The target was G2/mitotic-specific cyclin-4 from Candida albicans (cyclin N-terminal domain).

Target sequence: EIFNYLHELENKFTPDPNYMDFQDDLKWEMRAVLIDWVVQVHARFNLFSETLYLTVNYIDRFLSKRRVSLSRFQLVGAVALFIAAKYEEINCPTVQEIAYMADNAYSIDEFLKAERFMIDVLEFDL

Starting antibody Fv, numbered sequentially along each chain: VH: QVQLQESGPGLVKPSQTLSLTCSFSGFSASILSSNVGWIRQPSGKGLEWLAYISSFDVIHYNPSLKSRLTISKDTSKNQVSLKITSVTAADTAVYFCARADFRTLDYWGQGTLVTVSS VL: DIQMTQSTSSLSASVGDRVTITCRASQRINKKLAWYQQKPGKAVKLLIYYASSLQSGVPSRFSGSGSGTDYTLTISSLQQEDFATYFCQQYLELPLTFGQGTKLEIK

In silico complex, binder last:
């Protein structure tokens, strides 16, 4: 009983190691571009290392569960960073600051909707 | 080390389309992970930003020229191209491509002169 | 559009001088300002970003300051290789816009 429960928790929080096979528009090379961008944004805001690790985990878990078009790929990274920063940081970047770092490719409303959707997909186990 | 090199026609007649190419070179240089902008400088004048394309294919044009500009990239050739339609003498300038880092321009090509003349 | 003004188009100085170049934005730009050096026949070089942050590989004699609408580039001890044209650029919003440039000439 308890071993089944522990196994279920492990699976819930572990990204699928082959999730790019699930994705229609994305490849592992594109993940490297996204993570590099996230690392640069993280450095520009001088965030804690824990924030970066959480961001990468959130990205991988989300992409394991939902298909993402190439046009929305950067939004996934930006929203993951925003959620992780709200959890880990005393002085979290504003949604306006995050949108600016994404070249304002997405409106504030799009960011806020994507934030709520990612929280739902990750089941509030942040 | 990243190097950028502009290539253009040198001379273009009025009303024609000006086509420019920016080539990335150097070890590990890739436009897949780079943001690229185009800037021009008429003789003896200041710099004017034209267009920019991000590593995520987000495109921005200077609104003053938006209807005449097309920026695109070809990742297989590691190149970014800019086209300007219906050129006039006012389009005579040195044209630069540059890598962008959050809207600053950290590596520039040396520029290519384009003259629009009958 | 945000207009950038460099009121001085040309400045003469001697090697060793302290030089200050000014740039004014038509609205507050929250330190989203860069400085560039342009020499004939050479690629343009980024010197300063975020108003005061020194780009890697740029000599420490270069410094930037300012906030709001008013920004400055300072060269603390002018060297022979510093004779060039200097441009400011705002990057708060698109379109990206540049100052008209300040040409620094040797006496």
């Amino acid at each position: 009983e308890i071993f089944n429960y522990l196994h279920e928790l492990e699976n819930k929080f572990t990204p699928d190691p082959n999730y790019m096979d699930f994705q229609d528009d994305l490849k592992w090379e594109m993940r490297a571009v996204l993570i590099d961008w996230v690392v640069q944004v993280h450095a520009r805001f001088n965030l804690f290392s824990e924030t970066l690790y959480l961001t990468v985990n959130y990205i991988d878990r989300f992409l394991s569960k939902r298909r993402v078009s190439l046009s929305r790929f950067q939004l996934v990274g930006a929203v993951a960073l925003f959620i992780a920063a709200k959890y880990e940081e005393i002085n979290c970047p504003t949604v306006q600051e995050i949108a600016y770092m994404a070249d304002n490719a997405y409106s504030i409303d799009e960011f806020l909707k994507a934030e709520r959707f990612m929280i739902d997909v990750l089941e509030f186990d942040l | 080390q990243v190097q950028l090199q502009e290539s253009g026609p040198g001379l273009v007649k009025p009303s024609q389309t000006l086509s420019l190419t920016c080539s990335f070179s150097g070890f590990s240089a890739s436009i897949l992970s780079s943001n690229v902008g185009w800037i021009r400088q008429p003789s003896g004048k200041g710099l004017e930003w034209l267009a920019y394309i991000s590593s995520f294919d987000v495109i921005h044009y200077n609104p003053s020229l938006k209807s005449r500009l097309t920026i695109s990239k070809d990742t297989s050739k590691n190149q970014v191209s800019l086209k300007i339609t219906s050129v006039t003498a006012a389009d005579t300038a040195v044209y630069f491509c540059a890598r962008a880092d959050f809207r600053t321009l950290d590596y520039w090509g040396q520029g290519t002169l384009v003259t629009v003349s009958s | 559009d945000i207009q950038m003004t460099q009121s001085t188009s040309s400045l003469s100085a001697s090697v060793g001088d302290r030089v200050t170049i000014t740039c004014r934005a038509s609205q507050r730009i929250n330190k989203k300002l860069a400085w560039y050096q342009q020499k004939p026949g050479k690629a343009v070089k980024l010197l300063i970003y975020y108003a005061s942050s020194l780009q890697s590989g740029v000599p420490s004699r270069f410094s930037g300051s300012g906030s709001g609408t008013d920004y400055t580039l300072t060269i603390s001890s002018l060297q022979q290789e510093d004779f060039a044209t200097y441009f400011c650029q705002q990057y708060l919003e698109l379109p990206l816009t540049f100052g008209q440039g300040t040409k620094l000439e040797i006496k």

All structures and binding effects described here were computed, not measured, and would need to be confirmed by experiment.

Replacing light-chain Tyr91 with Val in CDR-L3 gave a variant that was predicted to bind more tightly, and it became the parent. Both residues hydrogen-bonded to target Tyr100 through their backbone, which required no particular side chain. Light-chain Tyr50 gained a hydrogen bond and close contact with target Arg44, though it was unclear whether these caused the improvement.

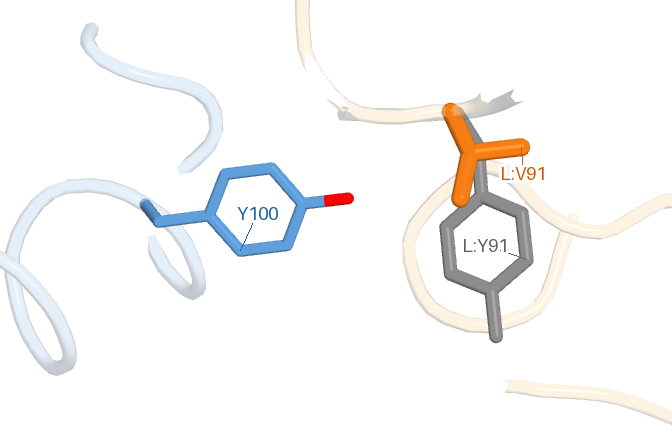
Light-chain Tyr91 to Val, with the old side chain in gray, the new one in orange and target Tyr100 in blue. Here and below, any dashes link polar atoms that lie close in one sampled model; the description keeps to bonds found in a majority of the models.

Light-chain Lys32 to Arg, in CDR-L1, was predicted to be tolerated without benefit, so the parent stayed. Lysine had rested against target Tyr100, whereas arginine kept the positive charge but only grazed that residue. Light-chain Tyr50 also lost its contacts with target Arg44, at no apparent cost.

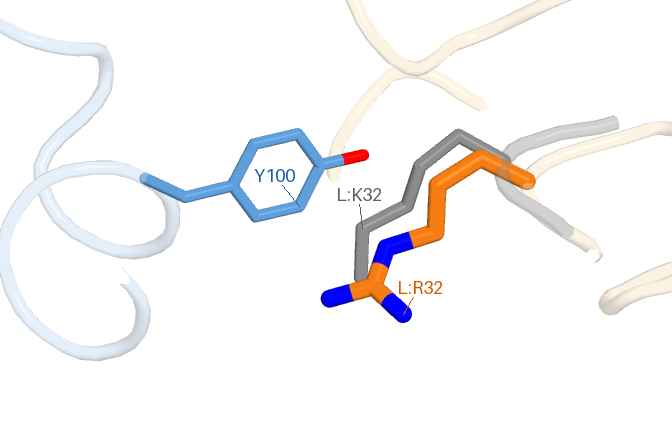
Light-chain Lys32 to Arg beside target Tyr100.

With heavy-chain Phe56 to Gln in CDR-H2, the model made binding far less likely, and the variant was dropped. The phenyl ring had lain against target Val33, Leu34, Trp37, Phe73 and Gln74, a largely hydrophobic helical surface. Glutamine hydrogen-bonded to the Val33 backbone and still touched Leu34 and Gln74, but lost the aromatic neighbors. The polar bond was probably a poor substitute for covering that surface.

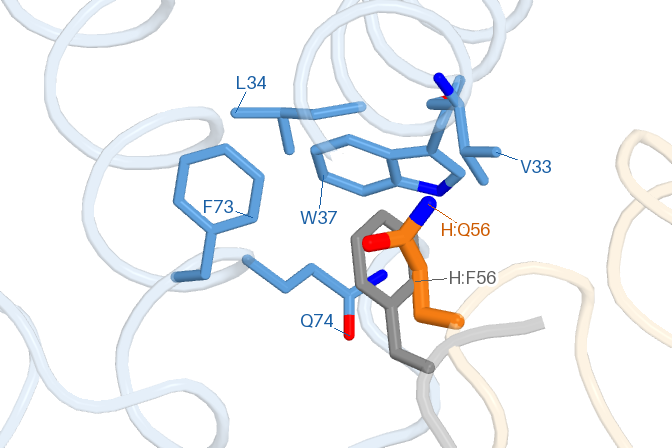
Heavy-chain Phe56 to Gln among target Val33, Leu34, Trp37, Phe73 and Gln74.

Heavy-chain His60 to Asn, also in CDR-H2, left predicted binding about the same and was not kept. Histidine had hydrogen-bonded to the backbone of Asp103 in a target loop, while the shorter asparagine made no lasting contact. In this parent, the bond appeared dispensable.

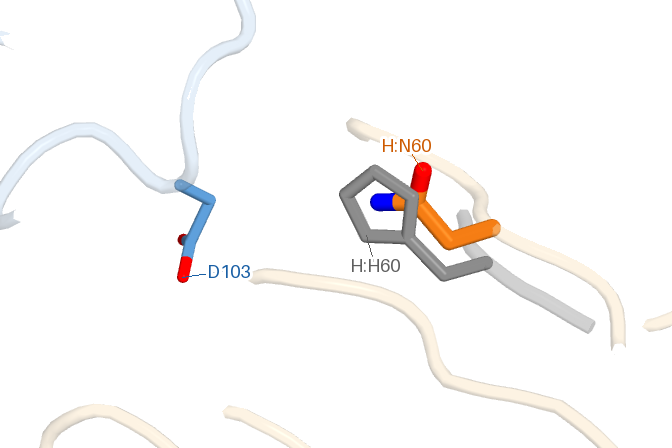
Heavy-chain His60 to Asn near target Asp103.

The CDR-H2 replacement of heavy-chain Val58 with Thr was predicted to be slightly advantageous and was carried forward. Both branched side chains sat against target Ala105. A hydroxyl in place of a methyl may have suited this otherwise polar loop, but no new hydrogen bond to the target explained the small gain.

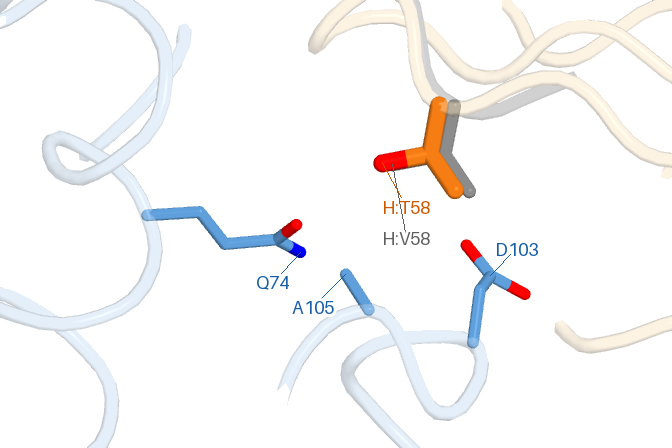
Heavy-chain Val58 to Thr with target Gln74, Asp103 and Ala105.

A variant with heavy-chain His60 to Arg was about as likely to bind as the parent, by the model, and histidine stayed. The longer arginine hydrogen-bonded to the backbone of target Asn104 as well as Asp103, and heavy-chain Leu32 gained contact with target Glu29 and Val33. Losses elsewhere, including the contact between heavy-chain Thr58 and target Ala105, may have offset these additions.

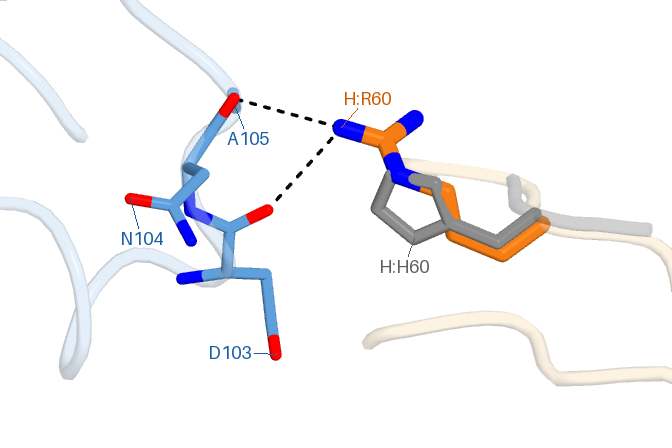
Heavy-chain His60 to Arg alongside target Asp103, Asn104 and Ala105.

After light-chain Leu92 was changed to Glu in CDR-L3, the antibody was predicted to bind slightly more tightly and became the new parent. Either residue only brushed target Tyr100, so the contacts did not explain why a negative charge did better than a hydrophobic side chain.

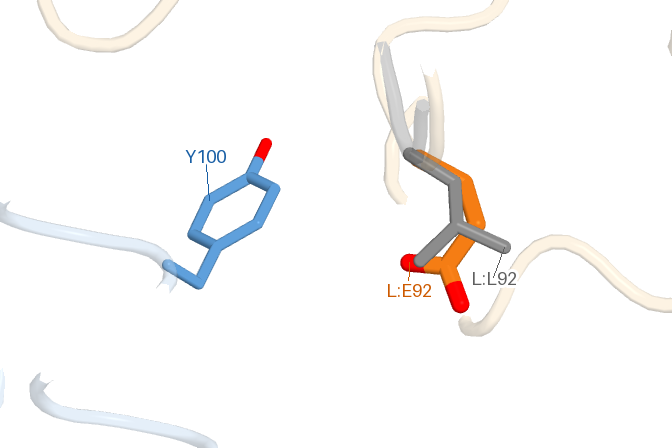
Light-chain Leu92 to Glu near target Tyr100.

Light-chain Leu94 to Phe, in the same loop, was predicted to be advantageous and was adopted. Leucine had made no consistent contact, and phenylalanine only just reached target Asp103. However, heavy-chain Arg103 gained a hydrogen bond to the backbone of target Tyr100 and recovered the salt bridge to target Asp103 seen in the starting design. The larger ring may have helped indirectly, by shaping this part of the binding site.

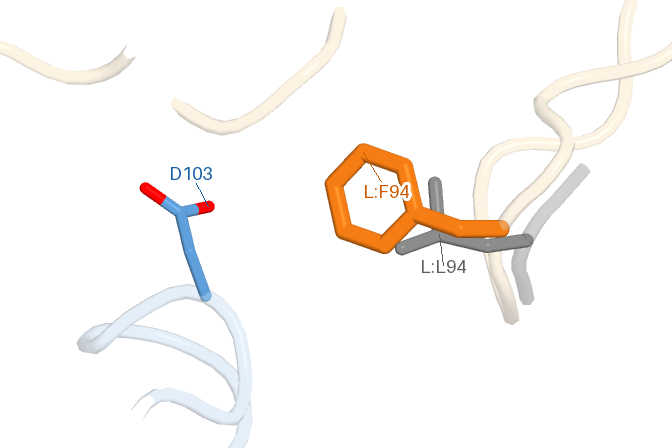
Light-chain Leu94 to Phe next to target Asp103.

Heavy-chain Phe56 to Thr was predicted to be severely damaging, and the parent was retained. Threonine touched target Trp37 and Gln74 and hydrogen-bonded to the latter, but no longer reached Val33 or Leu34. Heavy-chain Phe102 also lost contact with target Trp37. As with glutamine, a polar side chain seemed unable to replace a broad nonpolar ring.

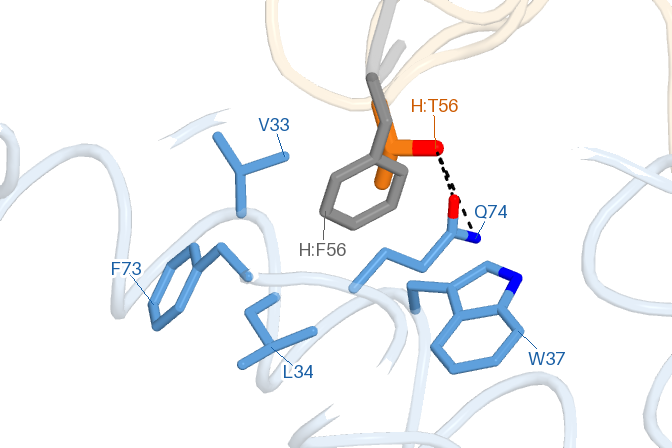
Heavy-chain Phe56 to Thr with target Val33, Leu34, Trp37, Phe73 and Gln74.

When heavy-chain His60 to Asn was tried again on the updated parent, the variant was predicted to bind more weakly and was set aside. The hydrogen bond to the target Asp103 backbone disappeared as before, leaving only a glancing contact. The parent had since acquired heavy-chain Thr58 and light-chain Glu92 and Phe94, so the value of histidine may have depended on its surroundings, although no single replacement could be held responsible.

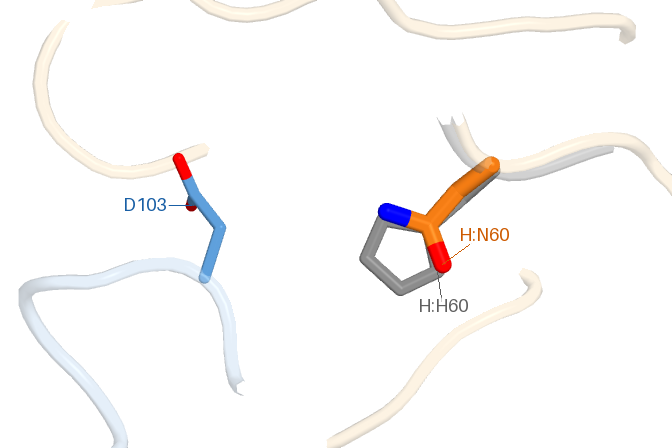
Heavy-chain His60 to Asn, shown with target Asp103.

Changing light-chain Lys32 to Asn made no appreciable difference to predicted binding, and lysine was kept. The neutral amide stayed against target Tyr100 and added a hydrogen bond to it, while light-chain Tyr50 lost its bond to target Arg44. A positive charge therefore seemed unnecessary at this position.

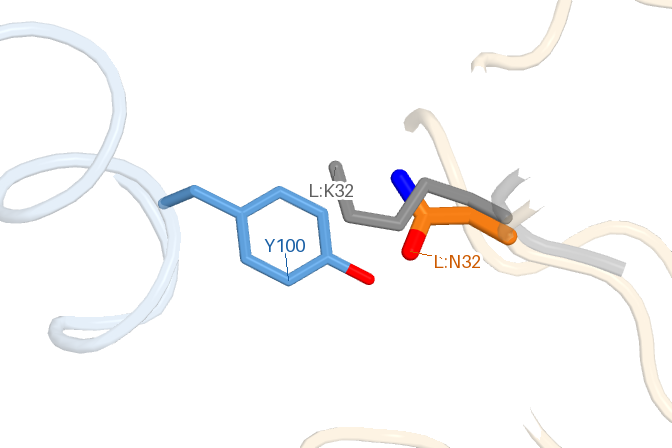
Light-chain Lys32 to Asn beside target Tyr100.

Reverting light-chain Val91 to Tyr was predicted to be tolerated, with no real change, so valine remained. The backbone hydrogen bond to target Tyr100 persisted, and the bond between light-chain Tyr50 and target Arg44 was lost. Valine's earlier advantage did not show in this parent, a difference the contacts left unexplained.

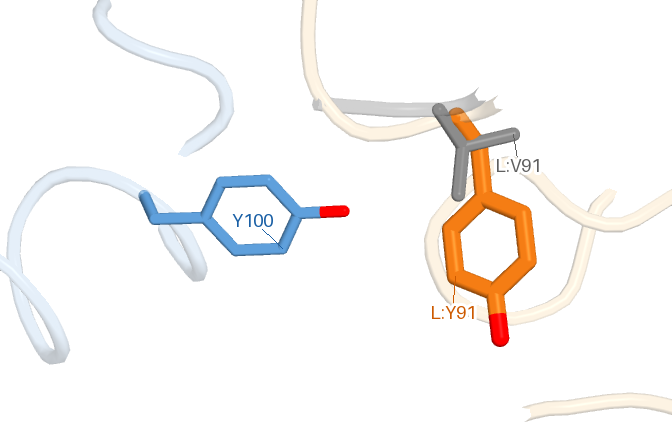
Light-chain Val91 to Tyr with target Tyr100.

By the model, light-chain Phe94 to Tyr made binding neither more nor less likely, and it was not adopted. Tyrosine, with its added hydroxyl, hydrogen-bonded to target Asp103, but heavy-chain Arg103 lost its salt bridge to the same residue. The aspartate may simply have exchanged one partner for another.

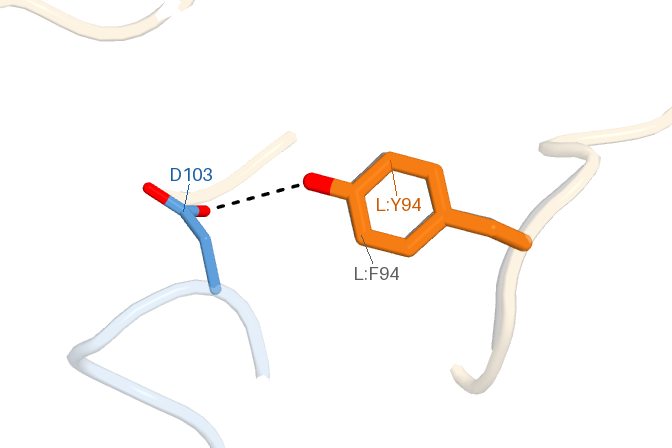
Light-chain Phe94 to Tyr near target Asp103.

The variant carrying heavy-chain Phe102 to Arg in CDR-H3 was predicted to bind more weakly and was discarded. Phenylalanine had nestled among target Trp37, Gln40, Val41, Arg44 and Met101. Arginine hydrogen-bonded to Gln40 but touched only that residue and Met101, and the salt bridge from heavy-chain Asp101 to target Arg44 broke. Reduced nonpolar contact was a likely cause, perhaps compounded by placing a positive charge near Arg44.

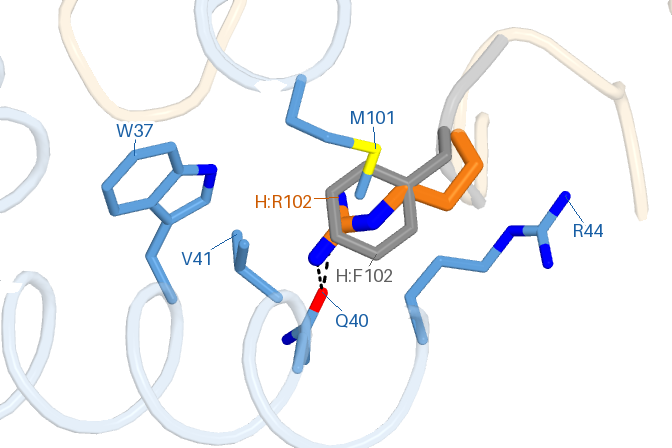
Heavy-chain Phe102 to Arg among target Trp37, Gln40, Val41, Arg44 and Met101.

At the neighboring CDR-H3 position, heavy-chain Arg103 to Ile was predicted to be damaging and was not kept. Arginine had lain along target Tyr100, hydrogen-bonded to its backbone and paired with the charge of target Asp103. Isoleucine touched both residues, but its hydrocarbon side chain could supply neither polar interaction, which probably made it a poor match for the acidic loop.

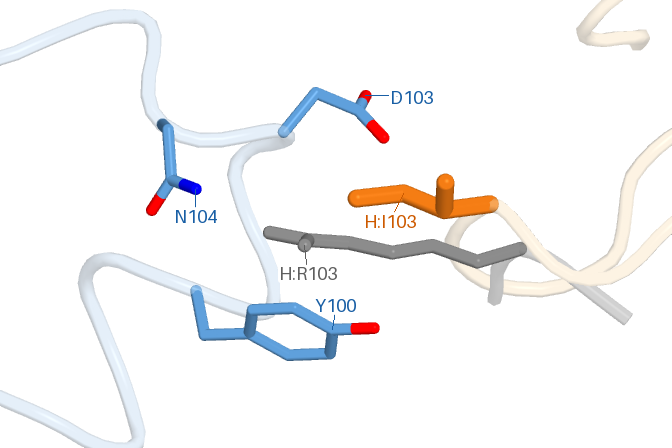
Heavy-chain Arg103 to Ile with target Tyr100, Asp103 and Asn104.

Heavy-chain Phe102 to His made the antibody less likely to bind, by the model, and the parent stood. Histidine hydrogen-bonded to target Gln40 and stayed against Met101, but gave up Trp37, Val41 and Arg44. Since this smaller, more polar ring also fell short, the position appeared to depend on hydrophobic bulk, and arginine's charge was unlikely to be the whole reason for its result.

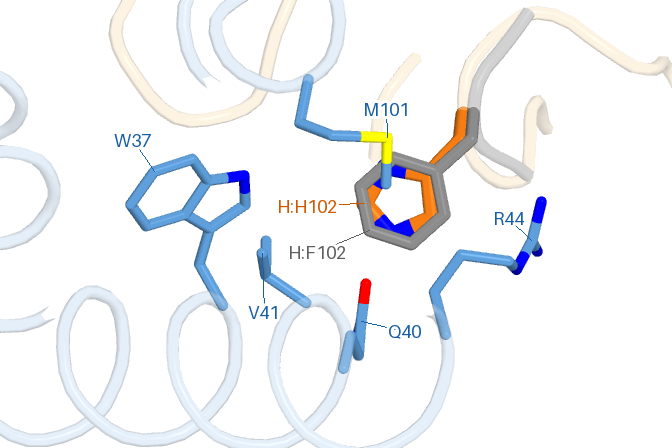
Heavy-chain Phe102 to His amid target Trp37, Gln40, Val41, Arg44 and Met101.

The best design combined heavy-chain Val58 to Thr with light-chain Tyr91 to Val, Leu92 to Glu and Leu94 to Phe. It was predicted to bind far more tightly than the starting antibody, and its interface was modelled with confidence.

Final sequence: VH: QVQLQESGPGLVKPSQTLSLTCSFSGFSASILSSNVGWIRQPSGKGLEWLAYISSFDTIHYNPSLKSRLTISKDTSKNQVSLKITSVTAADTAVYFCARADFRTLDYWGQGTLVTVSS VL: DIQMTQSTSSLSASVGDRVTITCRASQRINKKLAWYQQKPGKAVKLLIYYASSLQSGVPSRFSGSGSGTDYTLTISSLQQEDFATYFCQQVEEFPLTFGQGTKLEIK

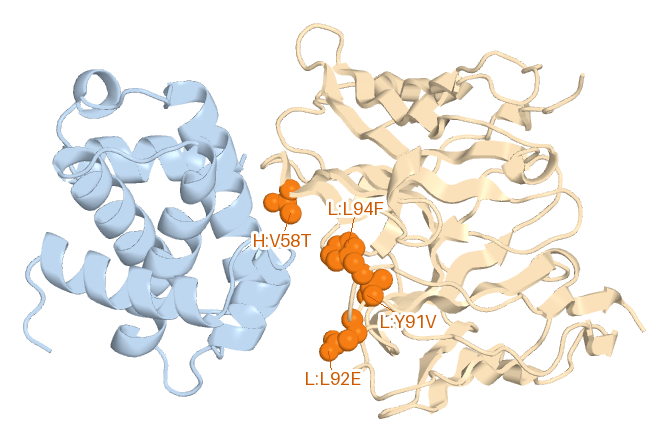
The final complex, with the target in pale blue, the antibody in pale orange and the side chains that differ from the start as orange spheres.

Overall, the predictions favored large hydrophobic rings on the target helices around Trp37: heavy-chain Phe56 toward Val33 and Leu34, and heavy-chain Phe102 toward Val41 and Met101. Around target Asp103 they favored polar partners, with heavy-chain Arg103 for the charge and, in the later parent, heavy-chain His60 or an arginine able to reach the backbone. Heavy-chain Tyr52 also hydrogen-bonded to target Asp103, and heavy-chain Asp101 paired with target Arg44, but neither was varied.

The predicted gains came from the edges of this core, with an aromatic residue at light-chain 94, valine at light-chain 91 in the starting context and, slightly, threonine at heavy-chain 58 and glutamate at light-chain 92. Light-chain 32 accepted lysine, arginine or asparagine. The changes to avoid, by the model, were replacing heavy-chain Arg103 with a nonpolar residue and trading either heavy-chain phenylalanine for a polar one, even when that added a hydrogen bond.